Scientist: The target is a DUF2442 domain-containing protein from Pseudomonadota, possibly just one domain of it.

Target sequence: MYWDVKVVKPLSDYRIYVEVEDGRKGVFDMKPYLDRGIFRELKDVHYFNQVGIVFGAVTWPNEQDIAPETLLEEMRPLESVAT

Starting minibinder: MKSFEEKLEIAIEAARDYLKELGLTPEDVYNKGDERKREEFVAKMIVRDLEFYIKNKKDDEEIEKILEKFKEHGLSEKDIKELHKEYKERGLII

The predicted pose of the binder on its target:
Amino acid sequence: MYWDVKVVKPLSDYRIYVEVEDGRKGVFDMKPYLDRGIFRELKDVHYFNQVGIVFGAVTWPNEQDIAPETLLEEMRPLESVAT
Amino acid sequence: MKSFEEKLEIAIEAARDYLKELGLTPEDVYNKGDERKREEFVAKMIVRDLEFYIKNKKDDEEIEKILEKFKEHGLSEKDIKELHKEYKERGLII
């Protein structure tokens, strides 16, 4: 799908770098979600750094999952460094 | 009126059927936890993609086939939206 995530990398301060299949690139800030349900586990930086991709989505090992709408609406685009 | 549990069971069955057509099992998609957790997680992932598709209505043959599969199992577009909303309310997805 065009909204599938193809690259994810953990950054400092509870942020992640993402690249989407349609070519969008951005940074997503997880801090607003660290007190919600199963996302509380992300407060542990060693666990946070285990972020990956499952079935085209940003996913942590214990099933924390970011919906496509949330990701695409809230990530900060990086393409703005266009030449 | 379908409960959360009823919608979840239908979604699990539809997801299993869809994966079977691809020659896959839930373990091929997510290989952690026990079998029930894998099935629930796979269903959650597919439901989130279907809900996004329903709301954005951009043509996509692959996800349209998945949506029709879920409808054939008895999970309407309304049921899919409600199930996704319940996932968010339960803190299982953002």

Colleague: All structures and binding effects here are computed rather than measured, so they may be mistaken.

Scientist: What happens with F52N/I94F in the binder?

Colleague: That is predicted to destabilize the complex severely. Originally, Phe52 in helix 2 rests against the target's Trp3, Pro68, Glu69 and Leu72, while the C-terminal Ile94 nestles among its Phe28, Met30, Tyr33, Phe39 and Ile66. The candidate has no reliable binding pose. Asparagine may be too small and polar, or phenylalanine too bulky. The starting design remains the incumbent.

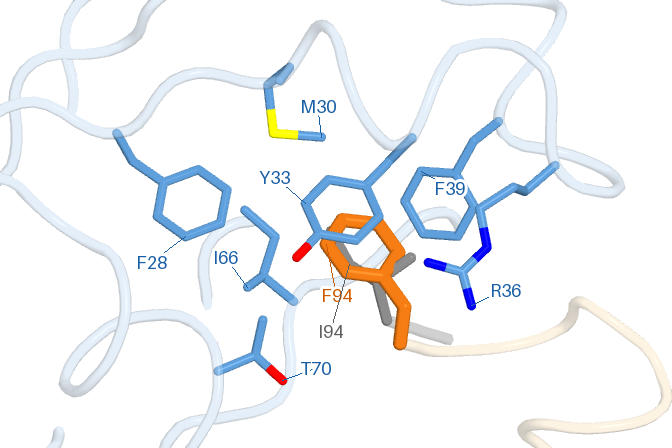
I94F near the target's Phe28, Met30, Tyr33, Phe39 and Ile66, with the old side chain gray, the new one orange and target residues blue. Each close-up shows one of several predicted models, with close polar atoms joined by dashes; the text goes by what most predictions agree on, which may be fewer bonds.

Scientist: And F41Y/E51L, both in helix 2?

Colleague: Predicted binding is essentially unchanged. Phe41 lies against the target's Thr59 and Glu63, whereas tyrosine keeps the Glu63 contact and hydrogen-bonds to its Asp65. Leu51 removes a negative charge near the target's Glu69 but hardly reaches that residue. Both look chemically sensible, yet bring no net gain, and neither is kept.

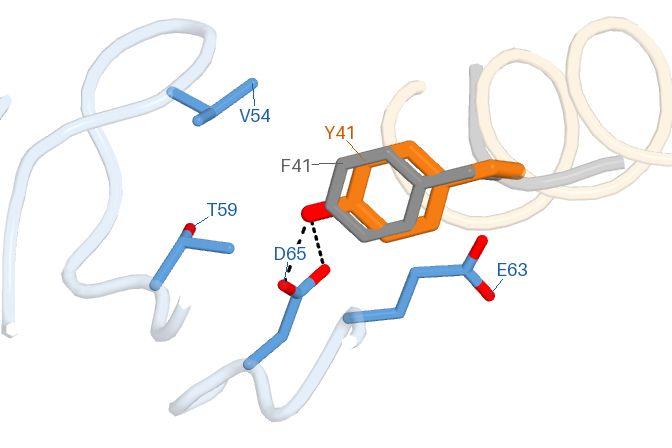
F41Y beside the target's Val54, Thr59, Glu63 and Asp65.

Scientist: How about I93V/I94K at the tail?

Colleague: This candidate is a far poorer predicted binder, with no dependable pose. Ile93 sits against the target's Asp65 and Ala67, and valine only shortens it a little. I suspect Lys94 more, since burying a charge in a hydrophobic pocket is costly, but the pair can't prove that. The incumbent stays.

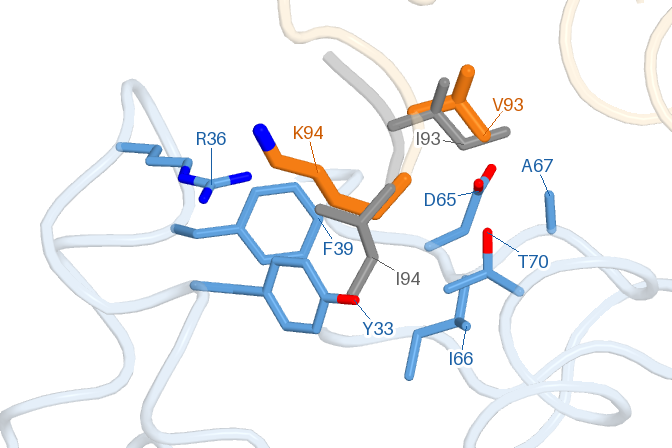
I93V/I94K with the target's Tyr33, Phe39, Asp65, Ile66 and Ala67.

Scientist: What does M45L/I93V do?

Colleague: It is expected to help, and becomes the incumbent. In helix 2, Met45 touches the target's Val54 and Phe55, while leucine touches Val54 and Asp65. The binder's Arg48 moves its hydrogen bond from the backbone of target Phe55 to that of Ile66, so leucine may let the helix settle differently. Val93 retains isoleucine's contacts and is evidently tolerated, which points to Lys94 as the previous candidate's problem.

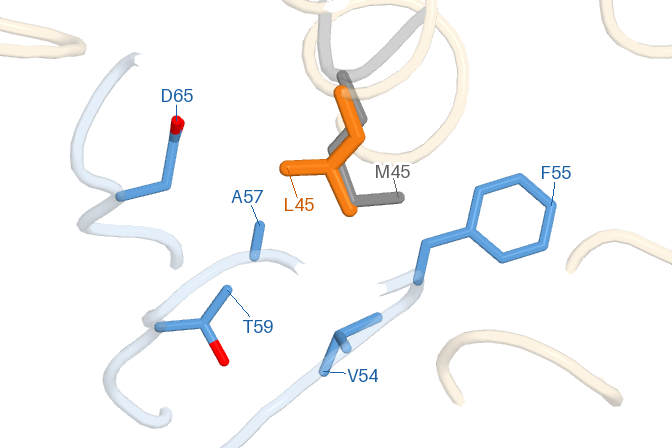
M45L near the target's Val54, Phe55, Ala57, Thr59 and Asp65.

Scientist: What comes of I63L/I94R?

Colleague: The pair is computed to be highly unfavorable, and no pose can be trusted. Ile63, in helix 3, only grazes the target's Met1 and Trp3 in the incumbent. Arginine, like lysine, offers a charge to the nonpolar pocket around Ile94, which seems the likelier cause. Both are dropped.

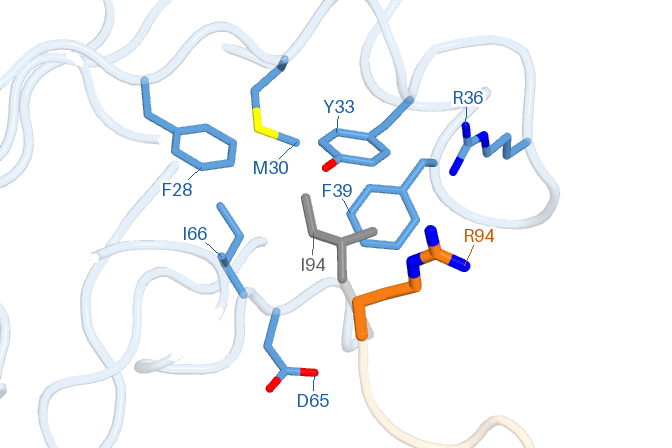
I94R among the target's Phe28, Met30, Tyr33, Arg36, Phe39 and Ile66.

Scientist: And the helix 2 neighbors, L45Y/I46L?

Colleague: The modelled interaction gets weaker, so the incumbent holds. Tyr45 trades leucine's partners, the target's Val54 and Asp65, for its Phe55 and Ala57, and hydrogen-bonds to the Phe55 backbone. However, Leu46 loses the hold isoleucine has on Phe55, and the binder's Arg48 loses its bond to target Ile66. The new hydrogen bond apparently cannot pay for the disturbance.

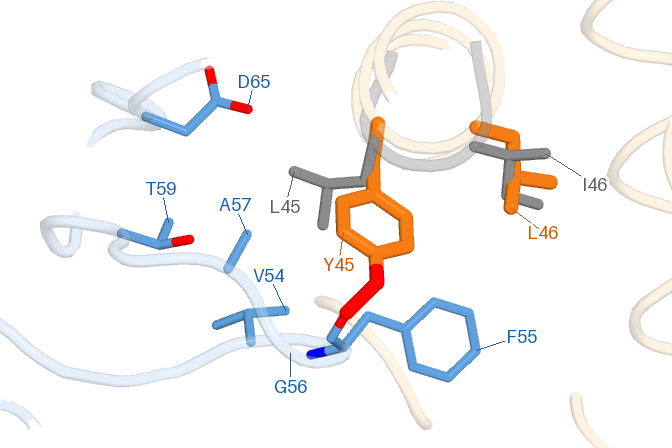
L45Y/I46L around the target's Val54, Phe55, Ala57 and Asp65.

Scientist: What about K37R/E62K?

Colleague: Those are predicted to stabilize the complex, and both carry forward. Lys37 in helix 2 scarcely reaches the target's Glu63, but arginine lies against it and forms a salt bridge, plausibly thanks to its longer reach and broad charged tip. The binder's Tyr30 gains a hydrogen bond to Glu63 too. Position 62, in helix 3, just brushes the target's Met1 either way, so its share is unclear.

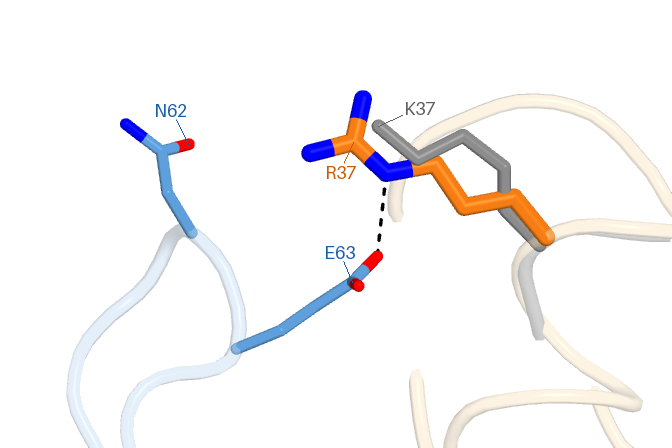
K37R beside the target's Asn62 and Glu63.

Scientist: How does L19F/G91L fare?

Colleague: It is expected to hurt, and is set aside. In helix 1, position 19 contacts the target's Phe55 with either side chain. In the tail, Gly91 makes a backbone hydrogen bond with the target's Ile38. Leucine loses it, and the binder's Leu92 also lets go of Ile38. Glycine may permit a backbone shape that leucine resists, though Phe19 could contribute.

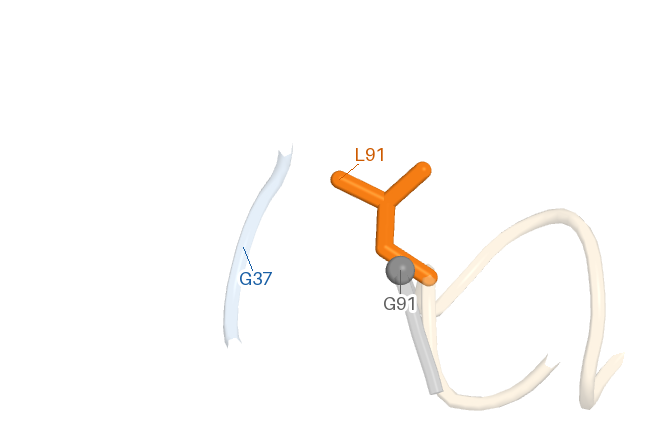
G91L next to the target's Gly37.

Scientist: What is the prediction for K58L/I63A?

Colleague: A better predicted binder, which takes over as incumbent. In the loop after helix 2, Lys58 contacts the target's Tyr2, whereas leucine meets its Trp3, a natural partner for a nonpolar side chain. Ala63 still touches the target's Met1 and Trp3, and the binder's Asp60 now reaches Trp3 too. The smaller residue may let this region close around the tryptophan, but the credit belongs to the pair.

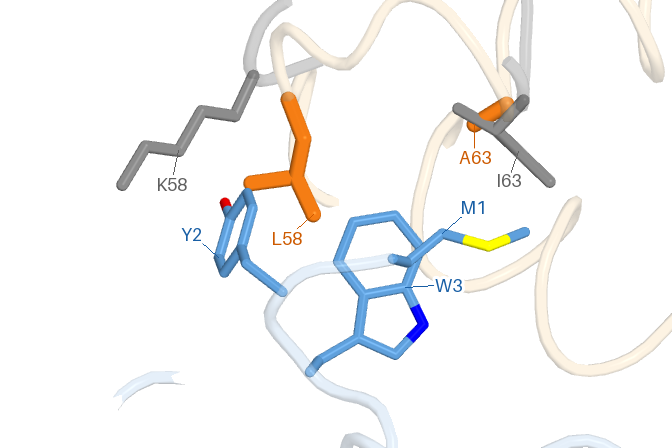
K58L/I63A by the target's Met1, Tyr2 and Trp3.

Scientist: And R37K/D49T in helix 2?

Colleague: That combination is computed to be unfavorable. Lys37 keeps the salt bridge to the target's Glu63 but loses arginine's close packing, and the binder's Tyr30 loses its bond to Glu63. Thr49 still hydrogen-bonds to the target's Trp3 and removes aspartate's like-charge pairing with its Asp4, but gives up contact with Met1. The lost packing may outweigh that relief. Arg37 and Asp49 stay.

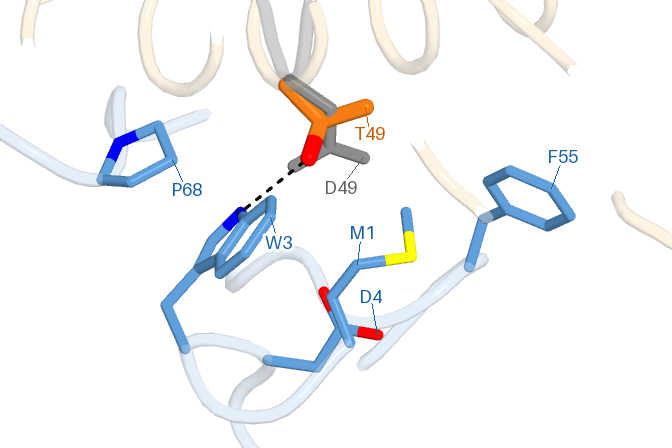
D49T near the target's Met1, Trp3 and Asp4.

Scientist: What follows from P26V/I46M?

Colleague: The modelled interaction gets stronger, making this the incumbent. Loop position 26 has no stable target contact with either residue, and Met46 lies against the target's Phe55 just as isoleucine does. Elsewhere, the binder's Tyr30 reaches target Val54, and its Arg37 and Asp60 hydrogen-bond to the backbones of target Pro61 and Tyr2, respectively. The benefit may be indirect, since the mutated residues' own contacts don't explain it.

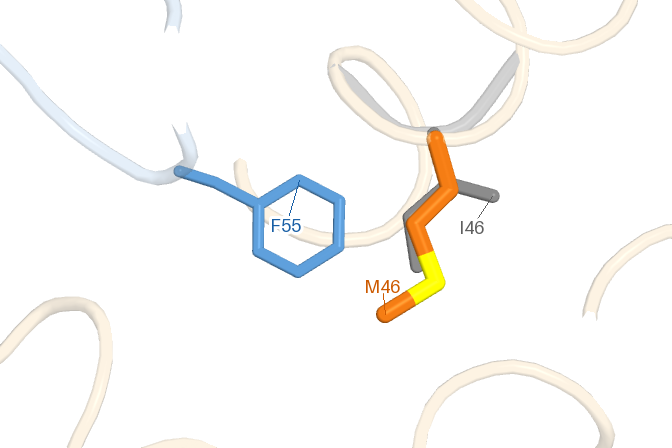
I46M against the target's Phe55.

Scientist: Does Y53R/D59N change anything?

Colleague: It is expected to make little difference, and neither mutation is adopted. Position 53 in helix 2 rests on the target's Trp3 as tyrosine or arginine, both of which can lie flat against an aromatic ring. Loop position 59 only skims the target's Tyr2, charged or not.

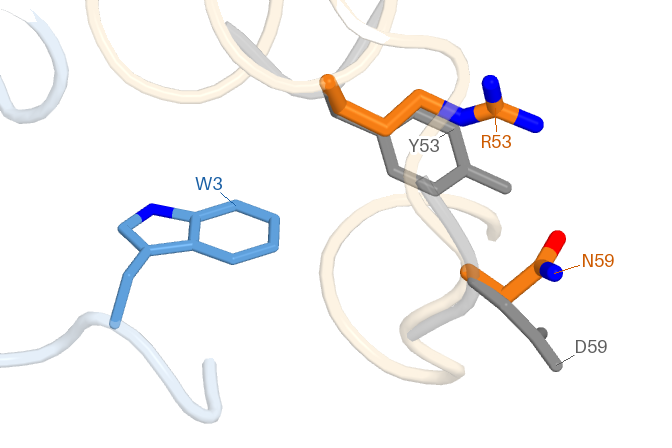
Y53R/D59N with the target's Trp3.

Scientist: How about K62M/I66Y in helix 3?

Colleague: They are predicted to destabilize the complex greatly, so the incumbent stands. Lys62 touches the target's Met1 and Phe55, but methionine keeps only Met1. Tyr66 retains isoleucine's contact with Phe55 and adds Met1, while the binder's Asp60 loses its grip on target Tyr2. The larger ring may crowd the target's N-terminus, though the contacts don't fully explain so large a drop.

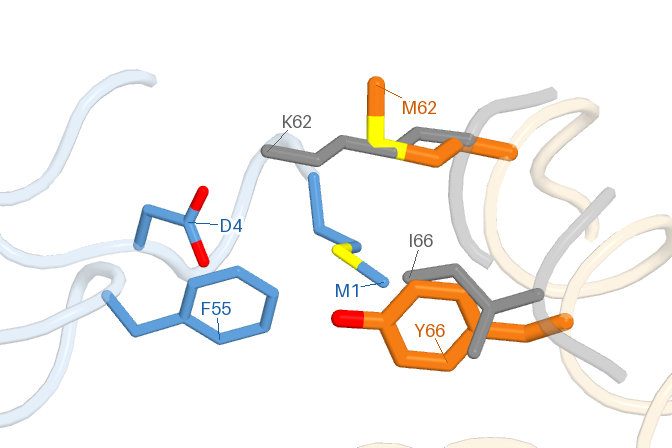
K62M/I66Y near the target's Met1, Asp4 and Phe55.

Scientist: And K55E/D60L?

Colleague: That gives a poorer predicted binder and isn't kept. Lys55 in helix 2 forms a salt bridge with the target's Glu69, which glutamate cannot do. In the following loop, Leu60 still touches the target's Tyr2 and Trp3, but loses aspartate's contact with Met1 and its hydrogen bond to the Tyr2 backbone. Either lost polar interaction could be responsible.

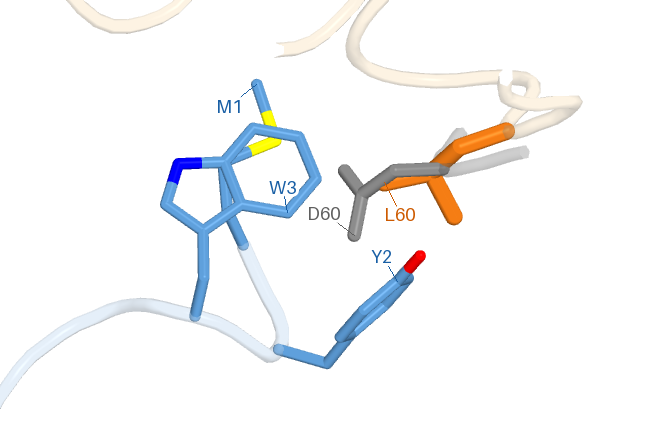
D60L beside the target's Met1, Tyr2 and Trp3.

Scientist: What happens with F41G/L45I?

Colleague: The modelled interaction gets much weaker. The incumbent's Phe41 covers the target's Val54, Thr59 and Glu63, while glycine barely meets Glu63. Ile45 keeps the target's Val54 but exchanges Asp65 for Phe55 and Ala57. Removing the ring probably leaves a gap, and glycine also tends to loosen a helix, though isoleucine may share the blame. Both are discarded.

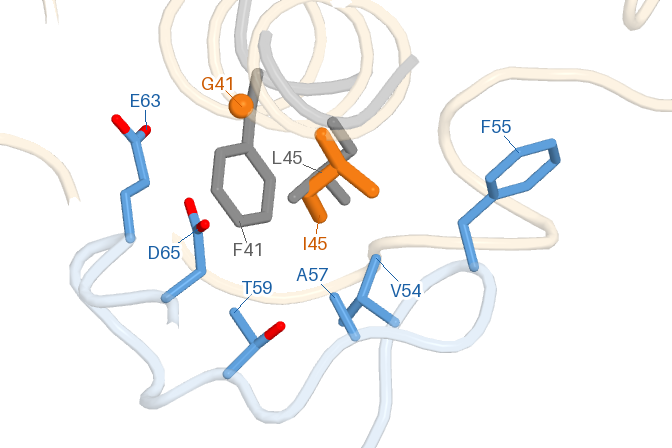
F41G/L45I facing the target's Val54, Phe55, Ala57, Thr59 and Glu63.

Scientist: What about V29Y/F41M?

Colleague: The pair is expected to hurt, leaving the incumbent in place. Loop position 29 touches the target's Phe55 with either residue. Met41 preserves contact with the target's Thr59 and Glu63 but loses Val54, and the binder's Asp60 slips off target Tyr2. Since the Tyr41 candidate holds level while those with glycine and methionine fall, a ring may suit this position, although each comes with another mutation.

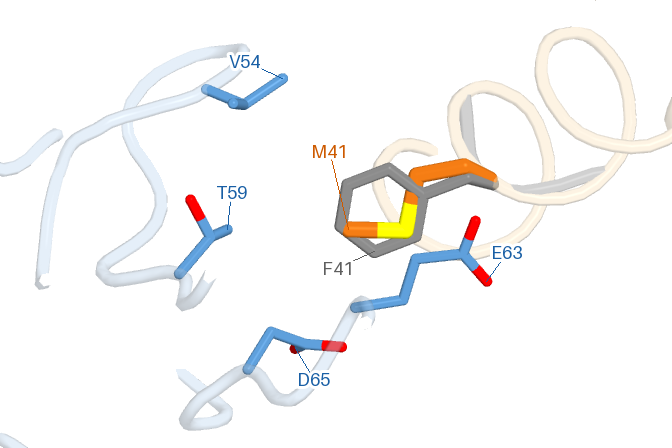
F41M near the target's Val54, Thr59, Glu63 and Asp65.

Scientist: And H84T/I94G?

Colleague: It is computed to be strongly unfavorable, and is rejected. His84 in helix 4 hardly touches the target's Ala67, so threonine has little contact to lose. Gly94 empties the hydrophobic pocket, and the backbone hydrogen bonds that Ile94 makes to the target's Asp65 and Thr70 vanish too. The side chain probably holds the tail in place for those bonds.

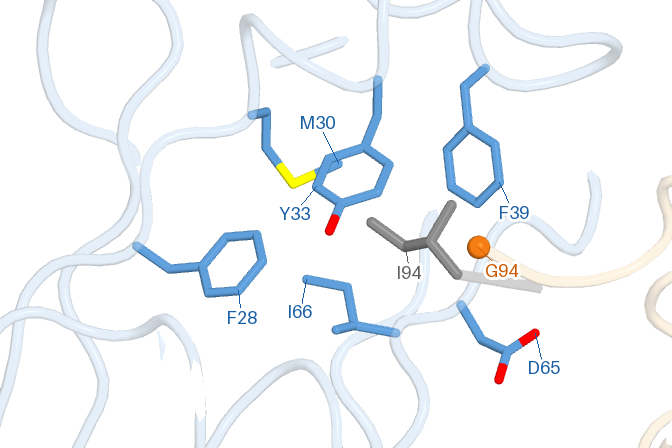
I94G amid the target's Phe28, Met30, Tyr33, Phe39 and Ile66.

Scientist: How does L24K/V93A turn out?

Colleague: Those are predicted to destabilize the complex, and neither is retained. Loop position 24 makes no lasting target contact before or after. Val93 sits against the target's Asp65 and Ala67, whereas alanine merely grazes its Asp65 and Phe39. Alanine may be too short, though Lys24 could also affect the binder's own fold.

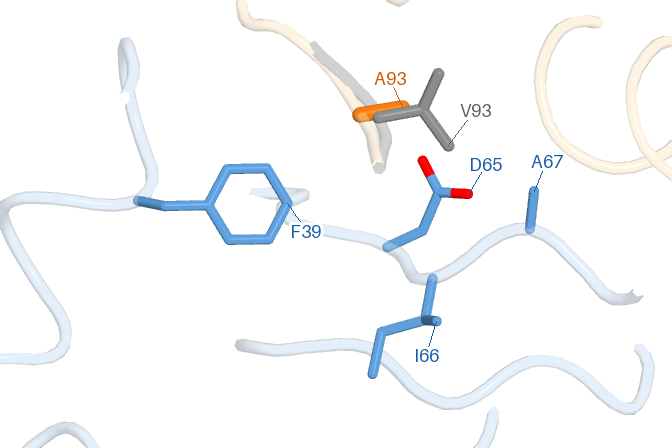
V93A beside the target's Phe39, Asp65, Ile66 and Ala67.

Scientist: Which design comes out best overall?

Colleague: The incumbent, carrying P26V/K37R/M45L/I46M/K58L/E62K/I63A/I93V. It is a far better predicted binder than the start, with a confidently modelled interface.

Its sequence is: MKSFEEKLEIAIEAARDYLKELGLTVEDVYNKGDERRREEFVAKLMVRDLEFYIKNKLDDEKAEKILEKFKEHGLSEKDIKELHKEYKERGLVI

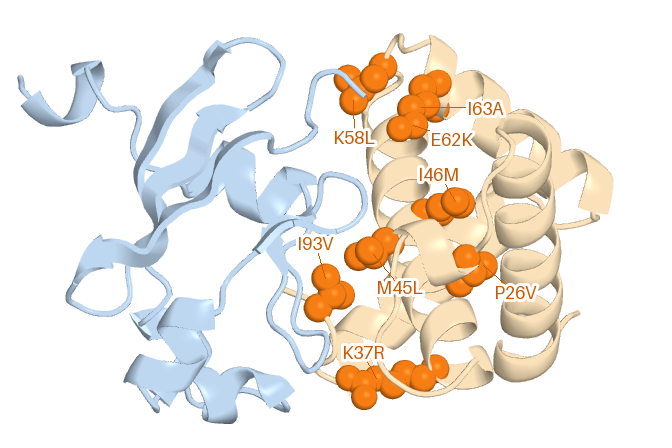
The whole final complex, with the target pale blue, the binder pale orange and side chains that differ from the start as orange spheres.

Scientist: So what does this target want from a binder?

Colleague: The predictions favor a medium-sized, branched hydrophobic residue, Ile94, in the pocket lined by the target's Phe28, Met30, Tyr33, Phe39 and Ile66. Every candidate with an aromatic ring, a positive charge or glycine there is a far poorer predicted binder. Leading into it, they favor a flexible Gly91 and more than alanine at 93.

Along helix 2, they favor an aromatic residue at 41, leucine at 45 and methionine at 46 against the target's Val54, Phe55 and Thr59 patch, with Phe52 spanning its Trp3 and Pro68. Positive side chains meet the target's acids: Arg37 pairs with Glu63, Lys44 and Arg48 with Asp65, and Lys55 with Glu69. Around the target's N-terminus, the preferred set is a nonpolar Leu58, a small Ala63 and the hydrogen-bonding Asp49 and Asp60.

They argue against candidates that add bulk at 45, 66 or 91, strip the ring from 41, or sacrifice those polar partners. Because the mutations come in pairs, each single-position preference remains an inference.